Designing a minibinder for a Streptomycetaceae cold-shock protein

The target is a cold-shock protein from Streptomycetaceae.

Target sequence: MSYDNKAEGQVKWFNSEKGFGFIAQDSEPDKPLPDVFVHYSAIIVEPGKYRELVDGQRVRFLITRGQKGLQAEEVEPLSKPVQGAHHRH

Starting binder sequence: QTLRERILRRKKKAAIKEFKELVAENLPALLKMSDAATKRVMNQMIYNLTIKKLPGGTSEEFRKMDKALGKVNKKLLKKIKKKKKKLAQ

In silico complex, binder last:
């Protein structure tokens, strides 16, 4: 099956203690896309790693539409956390 | 101030009130838990309240609600930890 419906973006913010945040989708400047809610349970991690994201981290993900709006599923980190977005508190 | 800002402020006040009520209702159980379990349960309360109060909320609204409840949570956790110490004496 095709993966053409996967989106990419950057973590806008993520609260690691409470396990949720938002992802800013990549978009054209004249065609903005809405931010997408992410819960930690949707994050794909290697065994033994925490299900968490950091601000500015690039991610690939599926978008689903529920009664509470858009939310991310199968969230895959694509890069190392960017400078100044480190939060392990 | 805009209508949206007034609505958010009212939702934050209501969420803070509900959070304090939930903590008070569950205080005996929270006092018997480990500090880590107490923190986890209270973080779950905050997550549930944030979702409940902000159906379809924006990233900014979620962040502001999370920050508001987080400030109250810090104060309540300190009070609970102090009370646990007194009960152990």
């Amino acid at each position: 099956m095709s993966y053409d419906n996967k989106a990419e973006g950057q973590v806008k913010w993520f609260n690691s203690e409470k396990g949720f945040g938002f992802i800013a989708q990549d978009s054209e400047p004249d065609k903005p896309l809405p931010d997408v809610f992410v819960h930690y349970s949707a994050i794909i991690v290697e065994p033994g790693k925490y299900r968490e994201l950091v601000d500015g981290q690039r991610v690939r993900f599926l978008i689903t539409r529920g009664q509470k709006g858009l939310q991310a599923e199968e969230v895959e980190p694509l890069s190392k956390p960017v400078q100044g977005a480190h939060h392990r508190h | 101030q805009t209508l949206r800002e007034r609505i958010l402020r009212r939702k934050k006040k209501a969420a803070i009130k509900e959070f304090k009520e939930l903590v008070a209702e569950n205080l005996p159980a929270l006092l018997k838990m480990s500090d880590a379990a107490t923190k986890r349960v209270m973080n779950q309360m905050i997550y549930n309240l944030t979702i409940k109060k902000l159906p379809g909320g924006t990233s900014e609204e979620f962040r502001k609600m999370d920050k508001a409840l987080g400030k109250v949570n810090k104060k309540l956790l300190k009070k609970i930890k102090k009370k646990k110490k007194k009960l152990a004496q």

All structures and changes in binding described here are computed predictions, not measurements.

1. The binder replacements Tyr47→Phe and Phe62→Asp give a variant that is far less likely to bind, by the model. In the starting design, Tyr47 on helix 2 rests against target Phe20, Phe37 and His39, while Phe62 on helix 3 sits among target Trp13, Phe20, Phe22 and Phe37. The variant cannot be placed reliably on the target. Losing a tyrosine hydroxyl is chemically mild, so I suspect the aspartate, which would put a charge where a ring covered an aromatic surface, but the two effects are not separated.

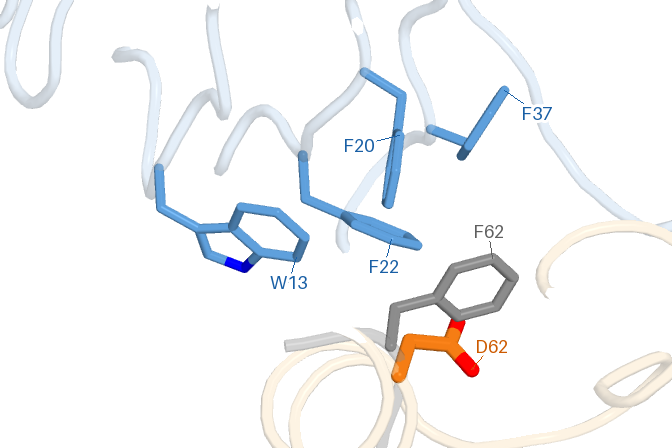
Phe62→Asp, overlaid on the starting pose, with target Trp13, Phe20, Phe22 and Phe37; in the close-ups the old side chain is gray, the new one orange and the target blue. Throughout, dashed lines are the polar contacts of just the one model drawn; only those that persist from model to model count as bonds in the text.

2. With Ile46→Glu, Thr50→Ile and Lys83→Leu, the model makes binding more likely. On helix 2, Glu46 keeps the isoleucine's contact with target Lys18 and adds a salt bridge to it, while binder Asp66 loses its own contact and salt bridge with that lysine. Ile50 lies against target Phe20 as the threonine did, but offers the ring an entirely nonpolar side chain, a plausible advantage. Position 83, on helix 3, has no lasting contact with the target before or after. No single replacement can take the credit, and all three go forward in the parent sequence, the best design so far.

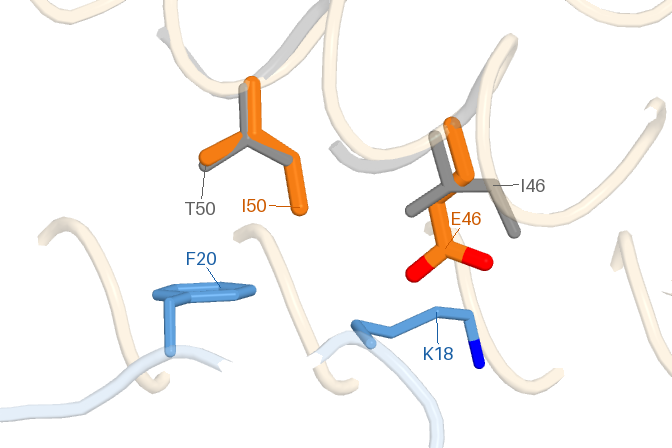
Ile46→Glu and Thr50→Ile beside target Lys18 and Phe20.

3. Phe62→Gln with Lys74→Asn leaves the binder much less likely to bind in the prediction. In the parent, Phe62 touches target Trp13, Phe22 and Phe37, whereas Lys74, farther along helix 3, only grazes target Glu17. No dependable complex emerges for the variant. Glutamine is uncharged, but its polar amide is a poor substitute for a phenyl ring among aromatics, which makes it the likelier cause.

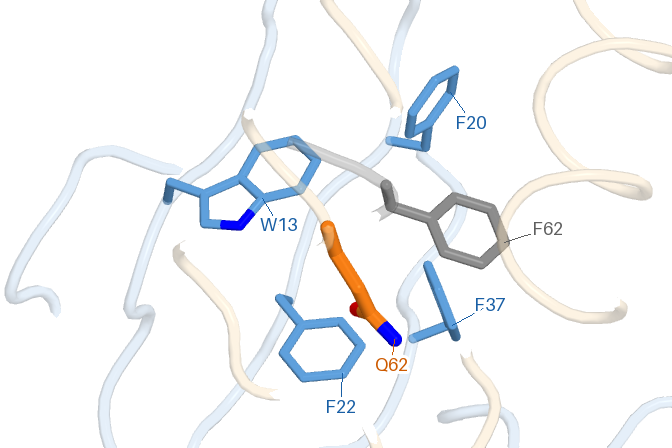
Phe62→Gln with target Trp13, Phe20, Phe22 and Phe37.

4. Next come Ile51→Asn and Phe62→Tyr, and by the model this variant is far less likely to bind. Ile51, on helix 2, normally lies against target Phe37 and Lys68, and Phe37 is also a partner of binder Phe62. The variant's position on the target is uncertain. Tyrosine keeps the ring but adds a hydroxyl that needs room and a hydrogen-bonding partner, while asparagine makes a hydrocarbon contact polar. Either could spoil the fit around Phe37.

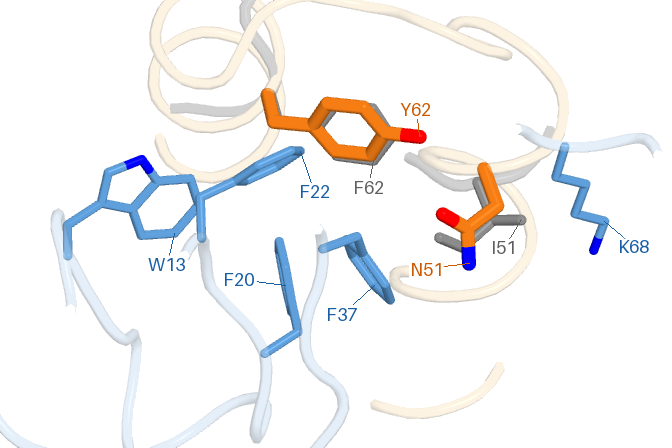
Phe62→Tyr and Ile51→Asn with target Trp13, Phe20, Phe22, Phe37 and Lys68.

5. Tyr47→Ser, Gly57→Ile and Ser59→Met together make binding much less likely, according to the model. In the parent, Ser59 on helix 3 hydrogen-bonds to target Trp13 and fits against Phe22 and Asp35, and Gly57 in the preceding loop just brushes Phe22. The model finds no convincing placement for the variant, and there are several possible reasons. Serine at 47 removes the ring covering target Phe20, Phe37 and His39, methionine lacks the hydroxyl of Ser59, and isoleucine may not tolerate a loop conformation that glycine allows.

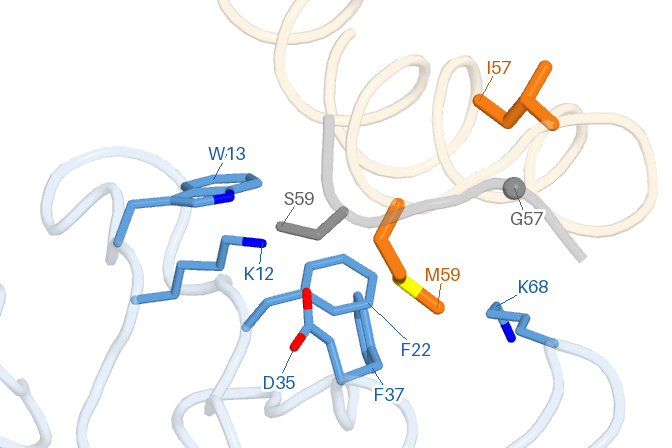
Ser59→Met and Gly57→Ile, overlaid on the parent's pose, with target Lys12, Trp13, Phe22, Asp35, Phe37 and Lys68.

6. After Ile51→Val and Glu60→Asp, the binder is about as likely to bind as before, by the model. Valine, one carbon shorter, still meets target Lys68 but no longer reaches Phe37. Neither acid at position 60 on helix 3 engages the target consistently. The contact between position 51 and Phe37 therefore looks dispensable, at least while the side chain stays nonpolar. The parent sequence is kept.

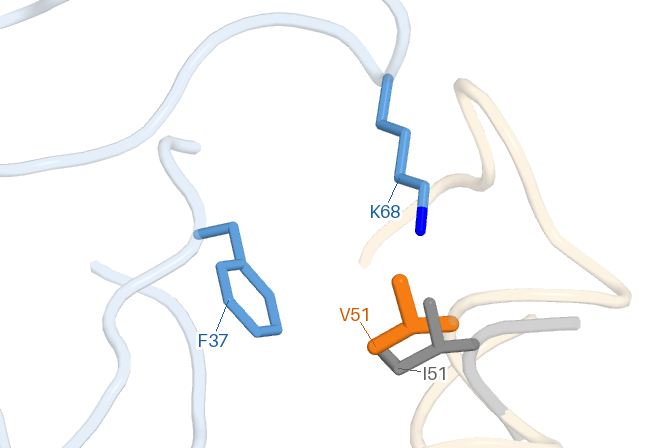
Ile51→Val next to target Phe37 and Lys68.

7. The variant carrying Ile50→Phe and Arg63→Ser is predicted to be far less likely to bind. The parent sets Ile50 against target Phe20 and lays Arg63, on helix 3, along target Trp13. With no trustworthy structure for the new complex, I can only infer the cause. Phenylalanine may be too bulky for the space over Phe20, and serine is probably too short to cover the indole of Trp13.

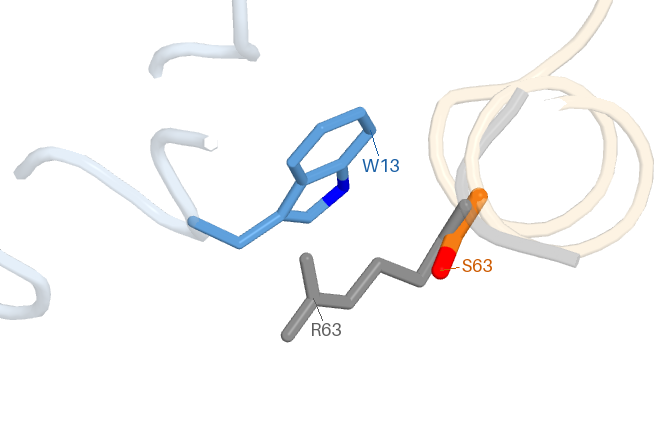
Arg63→Ser beside target Trp13.

8. Glu46→Ile, which restores the starting residue, and Gly70→Asp produce a variant that the model finds more likely to bind. Ile46 stays against target Lys18 without a salt bridge, and binder Asp66 regains its bridge to that lysine. Gly70, on helix 3, had no stable contact, whereas Asp70 also pairs with Lys18, despite coming near the like charge of target Glu17. The arrangement makes chemical sense, with a nonpolar group beside the lysine's stem and carboxylates for its charged tip. Replacing glycine may also steady the helix. Both replacements enter the parent sequence.

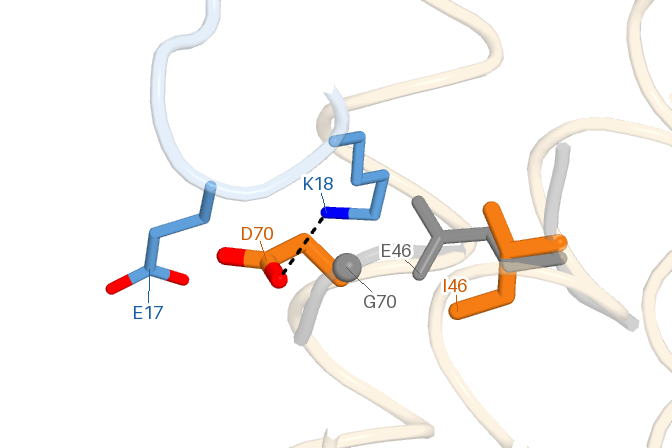
Glu46→Ile and Gly70→Asp with target Glu17 and Lys18.

9. Combining Ile46→Glu, Pro55→Lys and Ser59→Tyr makes the design much less likely to bind, by the model. In the parent, Ile46 lies alongside target Lys18, loop residue Pro55 lightly touches target Lys68, and Ser59 hydrogen-bonds to Trp13. The variant has no well-defined position on the target. Glu46 was compatible with a modelled complex earlier, so suspicion falls more on the other two. Tyrosine may crowd the serine's niche by target Phe22 and Asp35, and Lys55 would bring a like charge toward Lys68 while loosening the loop.

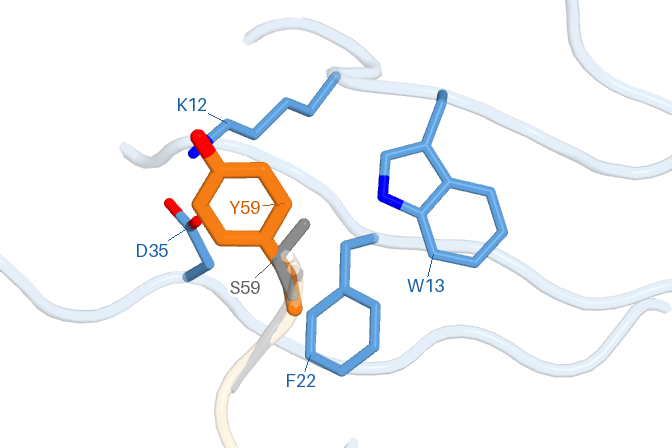
Ser59→Tyr, overlaid on the parent's pose, with target Lys12, Trp13, Phe22 and Asp35.

10. With Asn43→Ser and Arg63→Leu, predicted binding becomes less likely. Asn43 on helix 2 rests against target Lys18, and the shorter serine only skims Glu17 and Lys18. Leucine keeps the contact that arginine made with target Trp13. The visible loss is thus at position 43, although a leucine may also cover the flat indole less well than arginine does.

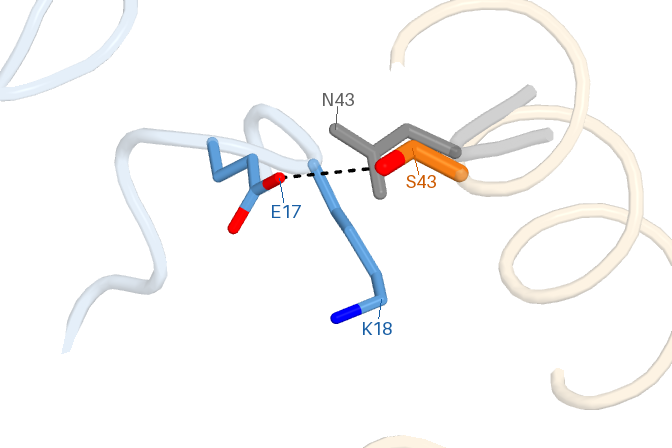
Asn43→Ser near target Glu17 and Lys18.

11. Pro55→Gln and Ser59→Val yield a variant that, by the model, is far less likely to bind. Pro55 has only a glancing contact with target Lys68, while Ser59 fits against Trp13, Phe22 and Asp35. The model cannot settle on a complex. Valine is small, but it is branched and has no hydroxyl for Trp13, so the need here may be for hydrogen bonding as well as small size. Loss of the proline's hold on the loop remains another explanation.

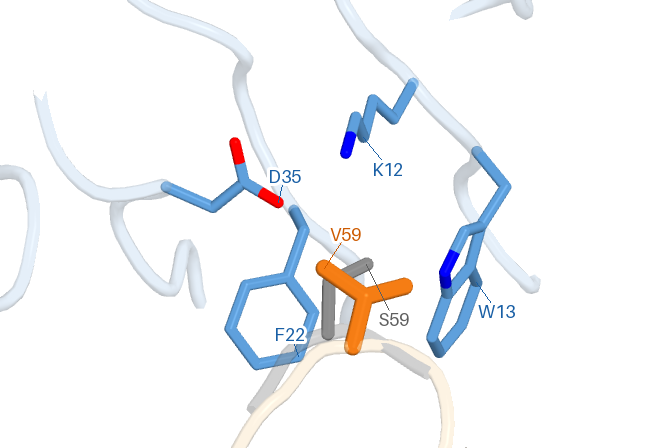
Ser59→Val with target Lys12, Trp13, Phe22 and Asp35.

12. Two methionines, from Tyr47→Met and Phe62→Met, leave the design much less likely to bind in the model. Met47 retains the tyrosine's contacts with target Phe20, Phe37 and His39, but Met62 keeps only Phe22, giving up Trp13, Phe20 and Phe37. The surroundings shift too. Binder Ser59 trades its side-chain hydrogen bond to Trp13 for one involving the backbone and another to target Asp35, binder Arg63 gains a salt bridge to target Asp55, and binder Lys39 loses its bridge to target Glu17. The new polar contacts do not compensate. I infer that being hydrophobic is not enough at position 62, where a broad ring spans a surface that a thin chain cannot.

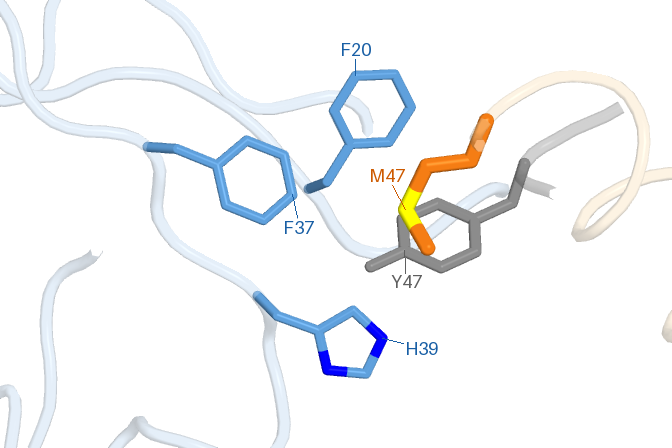
Tyr47→Met with target Phe20, Phe37 and His39.

13. The single replacement Arg63→Tyr makes the binder more likely to bind, by the model. Both side chains lie against target Trp13, so the contacts alone do not explain the gain. A rigid aromatic ring probably complements the indole better than a flexible, charged arginine, and has less freedom to lose on binding. Here the effect belongs to one replacement, and Tyr63 joins the parent sequence.

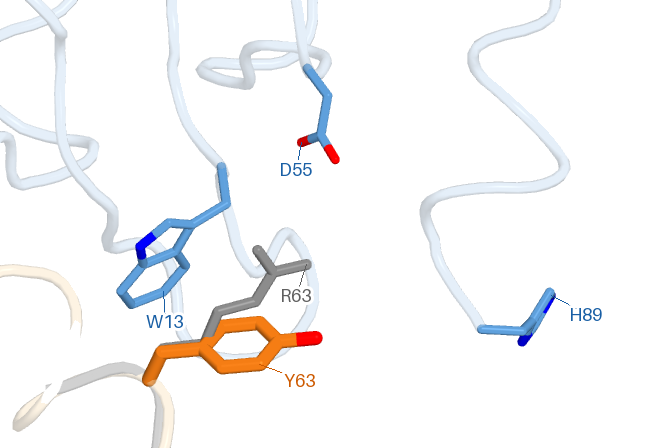
Arg63→Tyr with target Trp13, Asp55 and His89.

14. Lys39→Gln together with Ile46→Glu is less likely to bind, as the model has it. Lys39 on helix 2 forms a salt bridge with target Glu17, which the neutral glutamine only just reaches. Glu46 adds a bridge to target Lys18, but binder Asp66 loses its own. One ion pair is thus removed and another merely exchanged, and either change could account for the decline.

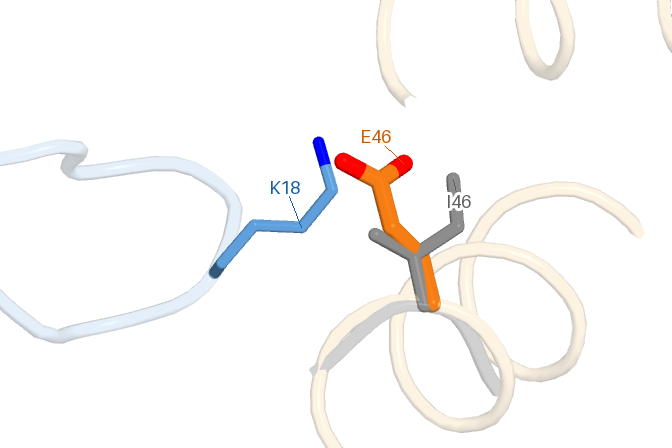
Ile46→Glu, in the variant that also carries Lys39→Gln, beside target Lys18.

15. On its own, Ile46→Glu gives a variant that is less likely to bind, by the model. Glu46 again touches target Lys18 and pairs with its charge, and again the Asp66 bridge disappears. A new hydrogen bond from binder Asp70 to target Asn15 does not make up the difference. With Asp66 and Asp70 already present, another acid probably just competes for the same lysine. This suggests that the gain in variant 2 came from the accompanying replacements, although that sequence lacked Asp70.

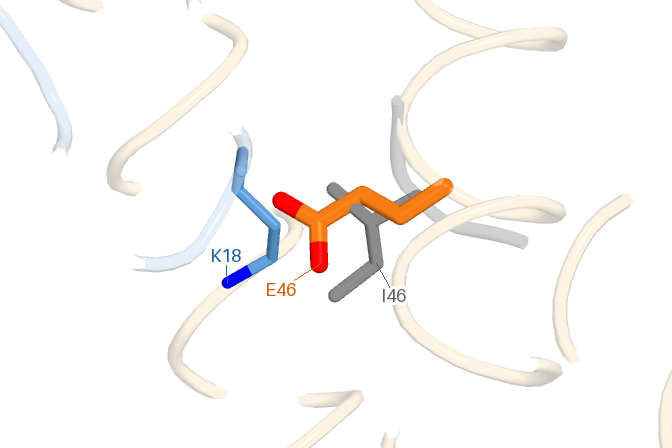
Ile46→Glu beside target Lys18.

16. Lys39→Arg, Phe62→Tyr and Asp66→Gly make binding far less likely in the prediction. In the parent, Lys39 pairs with target Glu17 and Phe62 sits in the aromatic patch, while Asp66 on helix 3 hydrogen-bonds to target Asn15, bridges to Lys18 and touches Phe20. No reliable complex is found for the variant. Arginine preserves the charge, but glycine removes all the side-chain interactions of Asp66 and may weaken the helix. Tyr62 also appeared in variant 4, with a similar result, so its hydroxyl remains a suspect.

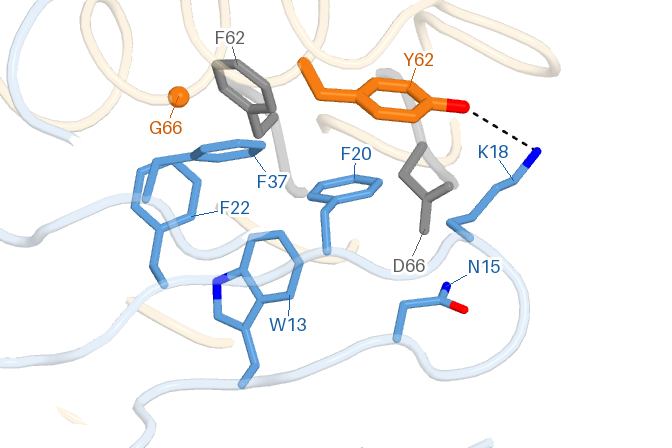
Phe62→Tyr and Asp66→Gly with target Trp13, Asn15, Lys18, Phe20, Phe22 and Phe37.

The best design overall is variant 13, which differs from the start by Thr50→Ile, Arg63→Tyr, Gly70→Asp and Lys83→Leu. By the model it is far more likely to bind than the starting design, and its interface is predicted with confidence.

Final binder sequence: QTLRERILRRKKKAAIKEFKELVAENLPALLKMSDAATKRVMNQMIYNLIIKKLPGGTSEEFYKMDKALDKVNKKLLKKIKKLKKKLAQ

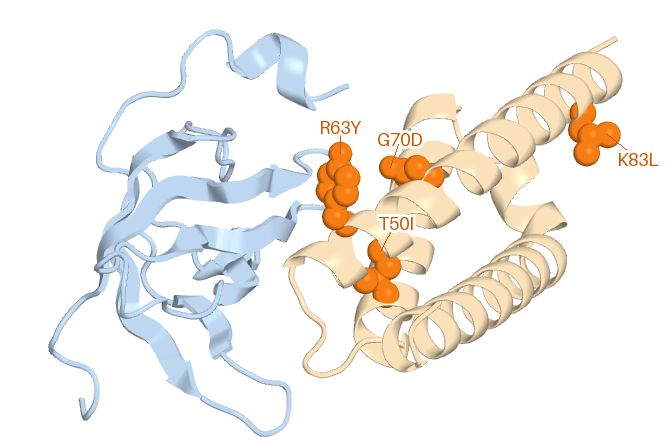
The whole final complex, with the target pale blue, the binder pale orange and the side chains that differ from the start as orange spheres.

The predictions favor a binder that covers the aromatic face of the target's strands with rings and well-fitted nonpolar groups. Binder Phe62 is central, touching target Trp13, Phe20, Phe22 and Phe37. Every variant that replaces it fares much worse, although each carries other changes too. Tyr47 covers target Phe20, Phe37 and His39, and Tyr63 on Trp13 is the one improvement shown in isolation. Isoleucine suits position 50, over Phe20, and position 51 accepts isoleucine or valine. Position 59 appears to need a small hydrogen-bonding side chain such as serine.

At the neighboring target loop, the predictions favor binder Lys39 opposite Glu17, Asn43 and a nonpolar Ile46 alongside Lys18, and Asp66 and Asp70 for that lysine's charge, with Asp66 also reaching Asn15. They argue against polar or slender side chains at 62, bulkier ones at 59, and an extra acid at 46, whose salt bridge only displaces an existing one.